The starting design is a 115-residue nanobody against an S-layer homology domain-containing protein from Pontibacillus. All structures and outcomes here are computed, and statements about binding rest on the quality of a modelled interface, untested by experiment.

Target sequence: MKFKDFDKDDFGFKEVQDLVMKDIIHGFMDNTFKPQNKITVRQAEILLENSTDEEVEVEMEGDLTFGKLAELFVDTLDLGETGSFEENVETMKDAGIFTEVEYTANDNVPRVKFSIFLHRALNN

Starting nanobody: QVQLQESGGGLVQAGGSLRLSCAASGSISSPYYMTWYRQAPGKQREWVATMSSSGTTNYASSVEGRFTLSRDNAKNTVYLQMNSLKPEDTAVYYCNLLDIRSSYWGQGTQVTVSS

Modelled complex:
């Protein structure tokens, strides 16, 4: 795996490498990964469907926020009942997916962070 | 918490140069990514350039060859040298720092390029 904008010493590289080897996530046609880019709800749903046997219903459009991500993961991965952001964060922490997170519900999710969270979810 | 302070913006004639700085302070977790974005009035925020945590740089095609990133790791500061400026480069330039815990934004610095 080789990206022009992302290499082995960058955080998230090992998680992304594993997801690429499992054919779950891919880089772009210009051989970039774009770790800093925000990700859309649609992109997140496709990646979850690639990773699980679950079909993910598209109910929201736009950029993936941490609020939407927590809700999507709790529901799709059957981690418990979805609730408030604070409740979903606790569920995500109990599942080992969130650790040291200082985000609010409306913060956009960078591609590299989504990849780390997905990798953790699949390896629990 | 991490605070970001952009500086170096201003008014410049087309063809001129500016150097933007983004100084990070506070509890910075290394490694991290530093990104410049810009937003012109009535437009969506657009990616300009990123320096990865290992120091690899990547640029939007609209600025490649004219803008250059550099970093002073001792000061946790990233610089954007902007040469051959065009009126199209007029925007508020925002700095973003992404570390393992969170993403942080500066308040922006205005760059205005007159023709």

Numbering is sequential along each chain and follows no antibody scheme. In the nanobody's CDR1, Tyr33 rests against target Phe6, Asp10, Phe11 and Pro35. In CDR2, Ser52, Ser53 and Ser54 all hydrogen-bond to target Asp10, while Thr50 bonds to target Gln36. Pro31 of CDR1 joins Leu98 and Ile100 of CDR3 around target Phe11. Each round mutates the parent sequence, meaning the best nanobody so far, and is judged against it.

Round 1 introduces Tyr33→Arg/Ser53→Gly, and computed binding goes down sharply. The variant cannot be placed reliably on the target. Losing the aromatic ring beside target Phe11 and losing the hydroxyl bonded to target Asp10 are both plausible causes.

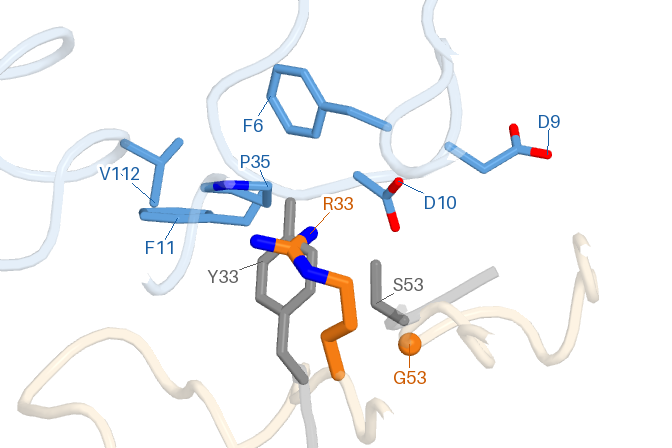
Tyr33→Arg/Ser53→Gly near target Phe6, Asp10, Phe11 and Pro35, with old side chains in gray, new ones in orange and target residues in blue. Each close-up shows one of several predicted models, with close polar atoms joined by dashes; the text follows the consensus of the predictions, so the two can differ.

In round 2, Ser52→Thr/Ser53→Arg is predicted to bind far more weakly. Both serines bond to target Asp10 in the parent, and no dependable arrangement emerges without them. The larger side chains may crowd this close-fitting turn.

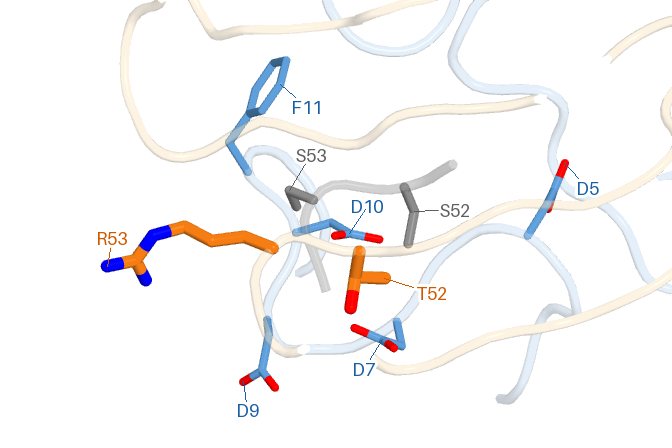
Ser52→Thr/Ser53→Arg beside target Asp5, Asp7, Asp9 and Asp10.

With Ser53→Asp/Ile100→Thr in round 3, the modelled interface deteriorates severely. The new contacts are uncertain, but an aspartate could repel target Asp10, the serine's former partner, and threonine offers target Phe11 less hydrophobic surface than isoleucine does.

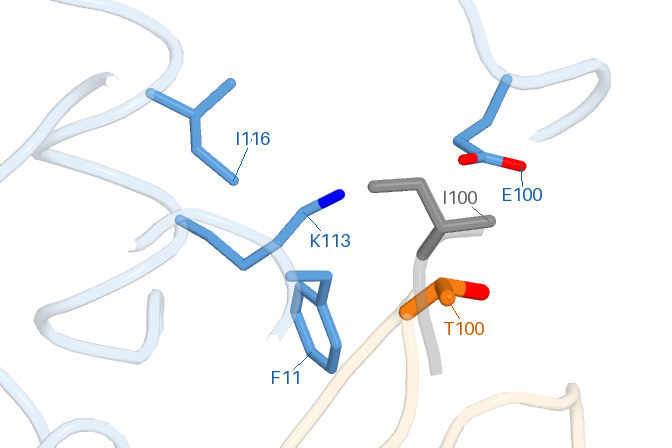
Ile100→Thr with target Phe11, Lys113 and Ile116.

Round 4 tests Ser54→Ala/Ser103→Arg, and the predicted effect is strongly negative. Alanine lacks the hydroxyl that bonds to target Asp7 and Asp10, whereas binder Ser103 has no steady partner to lose. No trustworthy complex results, and either mutation could be responsible.

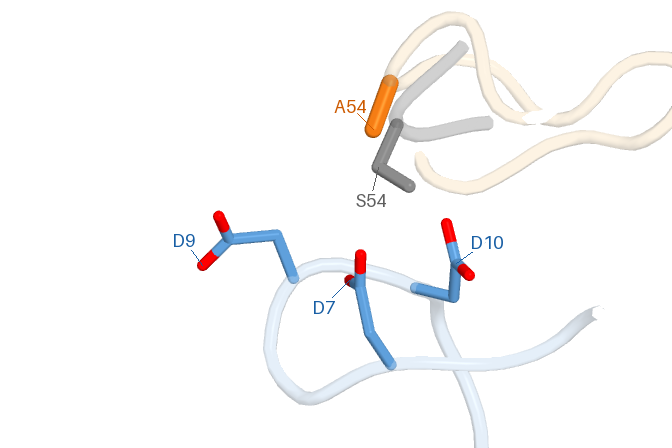
Ser54→Ala laid onto the parent's pose, near target Asp7, Asp9 and Asp10.

Ser102→Lys, alone in round 5, is predicted to destabilize the complex greatly. This CDR3 serine makes no persistent contact and the variant has no well-defined placement, so the contacts leave the result unexplained.

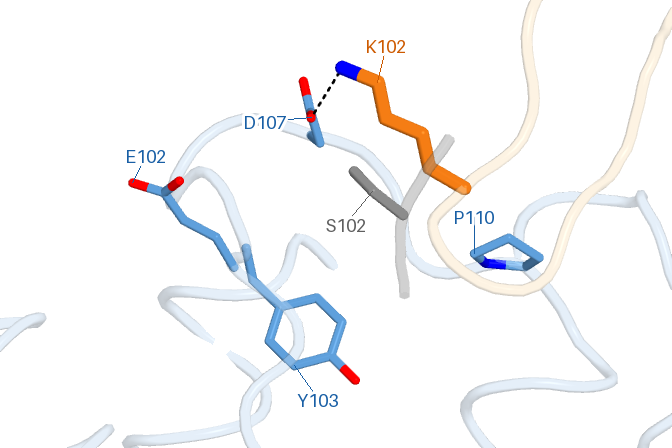
Ser102→Lys near target Glu102, Tyr103 and Asp107.

In round 6, Tyr33→Trp is predicted to bind more weakly. Tryptophan keeps the tyrosine's packing partners but loses its hydrogen bond to the backbone of target Phe11, and binder Ser54 loses its bond to target Asp7. In this parent, the larger ring apparently does not repay those losses.

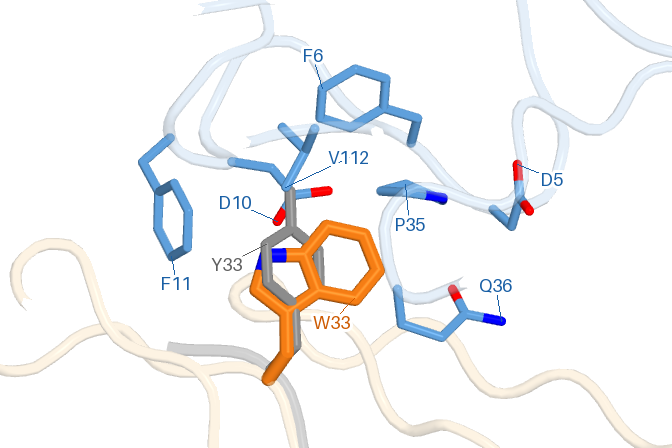
Tyr33→Trp among target Phe6, Asp10, Phe11 and Pro35.

Round 7 brings Ser102→Tyr, and computed binding goes down. The ring finds a partner in target Glu102, and contacts appear elsewhere, including binder Trp47 against target Gln36. However, the backbone of binder Ser54 no longer bonds to target Asp10, which may matter more than these gains.

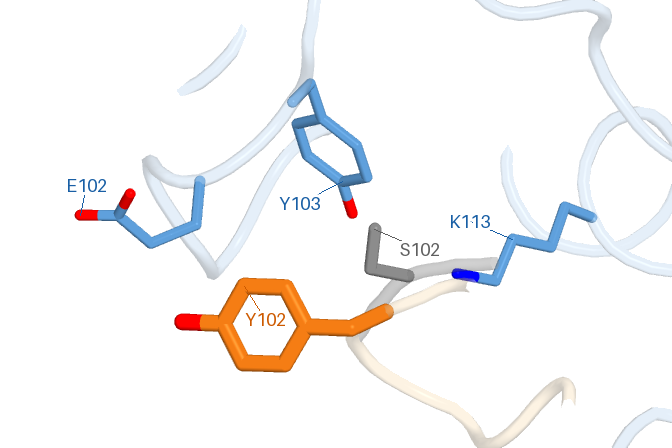
Ser102→Tyr with target Glu102, Tyr103 and Lys113.

For Tyr32→Thr/Thr50→Ala in round 8, the predicted effect is negative. Binder position 32 loses a marginal contact with target Phe11, and Ala50 only grazes target Gln36, where threonine both packed and hydrogen-bonded. Binder Tyr33, Met34 and Thr35 pick up contacts with that glutamine, seemingly without compensating.

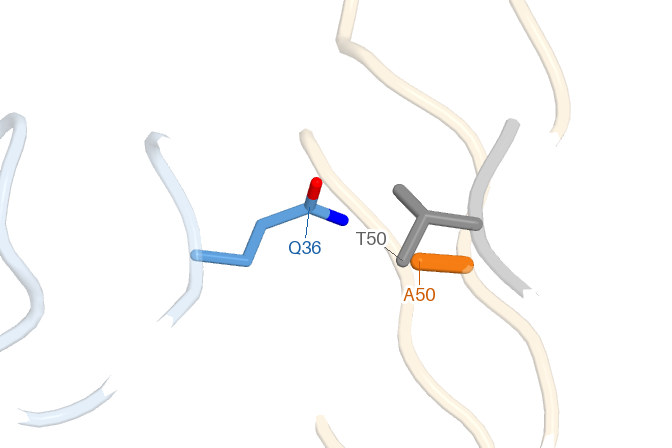
Thr50→Ala beside target Gln36.

Round 9 combines Thr50→Gln/Ser52→Ile, and the modelled interface deteriorates drastically. No convincing binding mode remains. Isoleucine cannot reproduce the serine's bond to target Asp10, and glutamine may be too long to meet target Gln36 as threonine does.

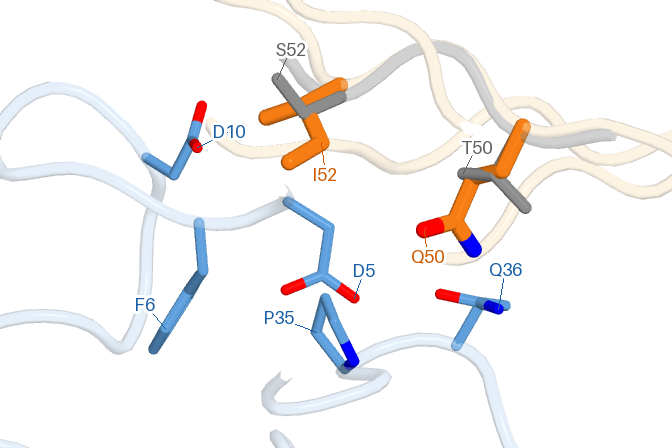
Thr50→Gln/Ser52→Ile laid onto the parent's pose, near target Asp5, Asp10 and Gln36.

Ser52→Ala/Thr56→Asp, in round 10, is predicted to bind much more weakly. Its placement is unresolved, but it removes a hydroxyl bonded to target Asp10 and puts a negative charge where threonine lay against target Asp5. Either change probably suits this acidic loop poorly. The starting design is still the parent sequence.

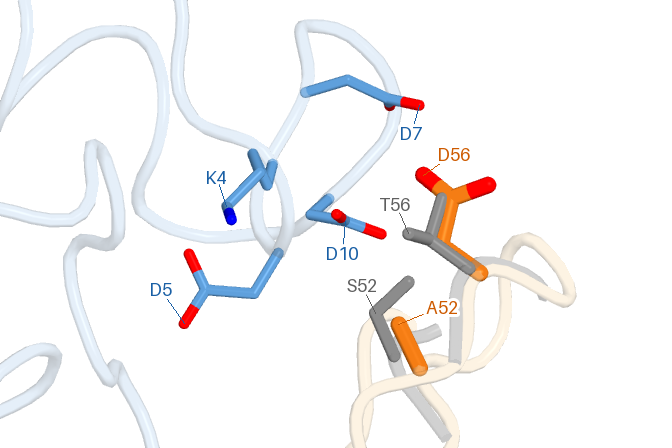
Ser52→Ala/Thr56→Asp superimposed on the parent's pose, with target Lys4, Asp5 and Asp10.

Round 11 introduces Ser52→Asn/Leu98→Glu, and the modelled interface improves. Asn52 keeps the hydrogen bond to target Asp10, lies against that residue and also bonds to the backbone of target Asp5. Glu98 gives up leucine's contact with target Phe11 but stays against target Pro110 and forms salt bridges with target Lys38 and Lys113. Binder Tyr33 meanwhile trades target Phe6 and Asp10 for Val112. The amide's longer reach and the charge pairing could each contribute, and both mutations enter the parent sequence.

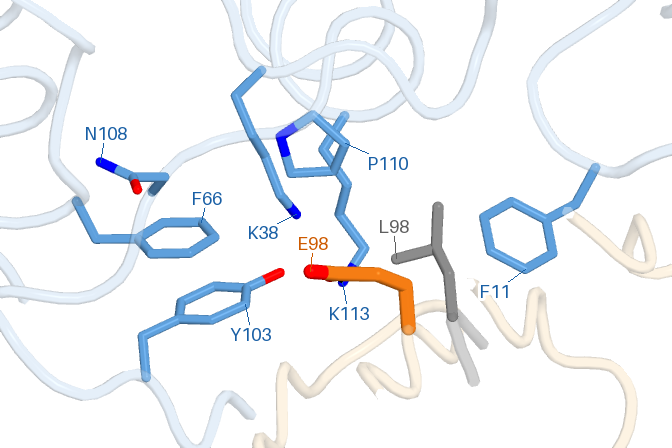
Leu98→Glu among target Phe11, Lys38, Pro110 and Lys113.

With Ser103→Ala/Tyr104→Ile in round 12, computed binding goes down steeply. In the current parent, binder Ser103 sits against target Phe66 and Tyr103, and binder Tyr104 hydrogen-bonds to target Glu102. The replacements lose these contacts, and binder Glu98 leaves target Pro110, suggesting that this end of CDR3 helps seat the loop.

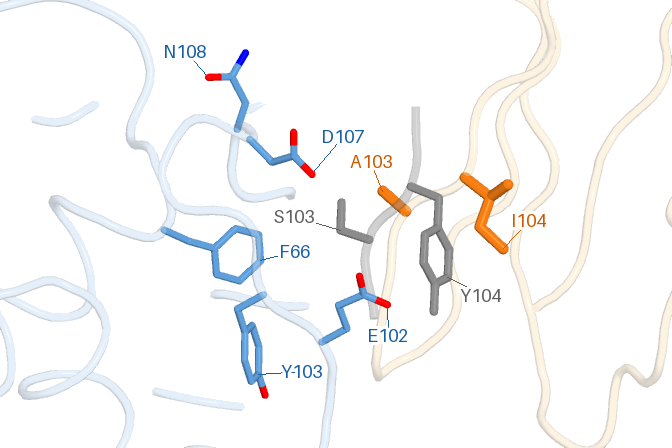
Ser103→Ala/Tyr104→Ile near target Phe66, Glu102 and Tyr103.

Round 13 tests Ser103→Arg by itself, with a strongly negative predicted effect. The nanobody no longer settles into a credible position. A long, charged side chain may not fit where serine meets target Phe66 and Tyr103, and it could also have contributed to the result of round 4.

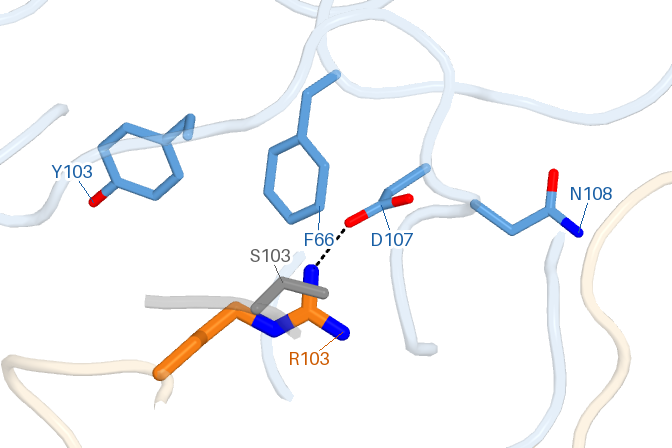
Ser103→Arg with target Phe66, Tyr103 and Asp107.

In round 14, Tyr33→Trp/Ser53→Asn is predicted to bind more tightly. Trp33 loses tyrosine's bond to the target Phe11 backbone, but adds packing with target Phe6, Asp10 and Gln36 and a hydrogen bond to Asp10. Asn53 bonds to target Asp10 through its backbone, replacing the serine's side-chain contacts. The nanobody shifts: its Ser54 loses its bonds to target Asp10, while its framework Gln44 bonds to target Asn106 and Asn108 and its Arg45 forms a salt bridge with target Asp107. Since tryptophan alone was unfavorable in round 6, its value seems to depend on the surrounding sequence. Both mutations are carried forward.

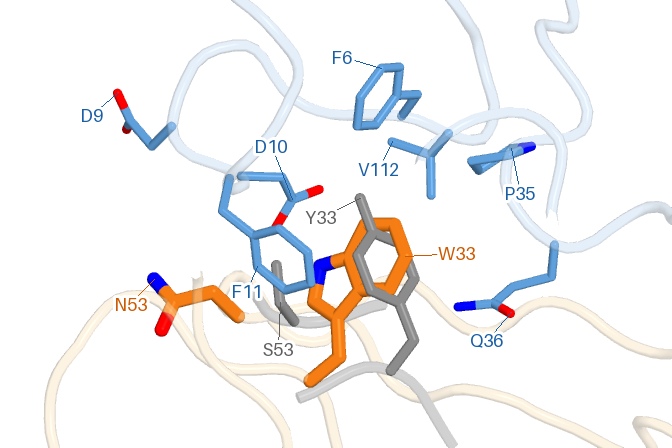
Tyr33→Trp/Ser53→Asn among target Phe6, Asp10, Phe11, Pro35 and Gln36.

Trp33→Arg/Asn53→Asp, in round 15, is predicted to destabilize the complex severely. No reliable geometry is found. As in rounds 1 and 3, respectively, the likely costs are the loss of the aromatic ring and a carboxylate placed beside target Asp10, though neither is tested alone.

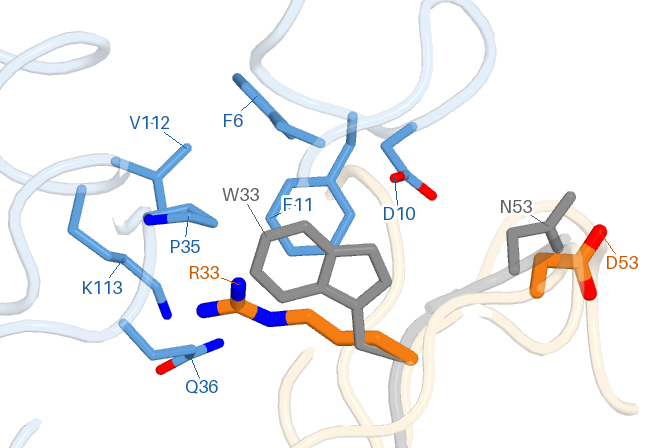
Trp33→Arg/Asn53→Asp laid onto the parent's pose, near target Phe6, Asp10 and Phe11.

Round 16 makes the mutation Pro31→Lys, and computed binding goes up. Lysine only brushes target Phe11, against which proline packed, so its own contacts do not explain the gain. Nearby, binder Asn53 exchanges its backbone bond to target Asp10 for bonds to the backbone of target Asp9 and Phe11, while binder Trp33 and Ser54 lose bonds to target Asp10 and Asp7, respectively. Removing proline may let the loops adjust, and a positive charge may suit the acidic surroundings. The mutation is kept.

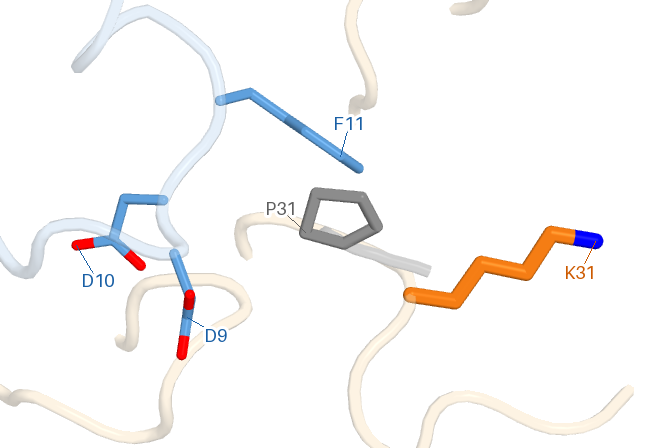
Pro31→Lys beside target Asp9, Asp10 and Phe11.

The best design overall carries Pro31→Lys/Tyr33→Trp/Ser52→Asn/Ser53→Asn/Leu98→Glu. It is predicted to bind far more tightly than the starting nanobody, and its interface is modelled with confidence.

Final sequence: QVQLQESGGGLVQAGGSLRLSCAASGSISSKYWMTWYRQAPGKQREWVATMNNSGTTNYASSVEGRFTLSRDNAKNTVYLQMNSLKPEDTAVYYCNLEDIRSSYWGQGTQVTVSS

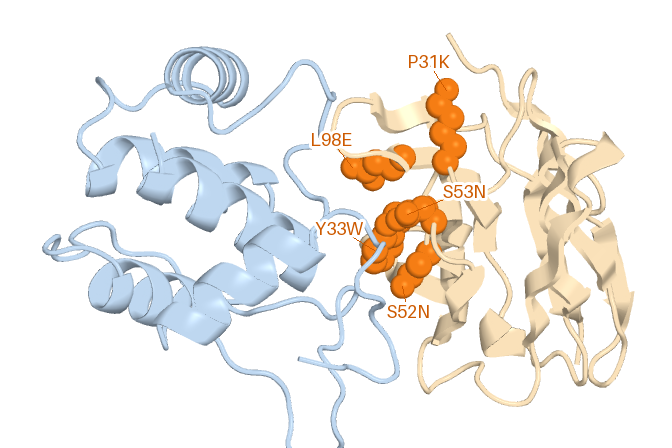
The whole final complex, with the target in pale blue, the binder in pale orange and side chains that differ from the start as orange spheres.

Against this target, the predictions favor an aromatic residue at binder position 33, covering target Phe6, Phe11 and Pro35, together with compact, neutral hydrogen-bond donors at binder positions 52 to 54 around target Asp10. The best combination seen is tryptophan with asparagine, asparagine and serine, and there lysine is preferred to proline at position 31. Binder Thr50 holds target Gln36, binder Glu98 pairs with target Lys113, and framework Gln44 and Arg45 extend the interface to target residues 106 to 108.

The predictions disfavor variants with arginine at binder position 33, aspartate at 53 or 56 facing the acidic loop, or nonpolar side chains at 50, 52 or 54, although all of this evidence comes from paired mutations. They also favor leaving binder Ser102, Ser103 and Tyr104 in place, since every replacement tried there lowers computed binding, even one that adds contacts.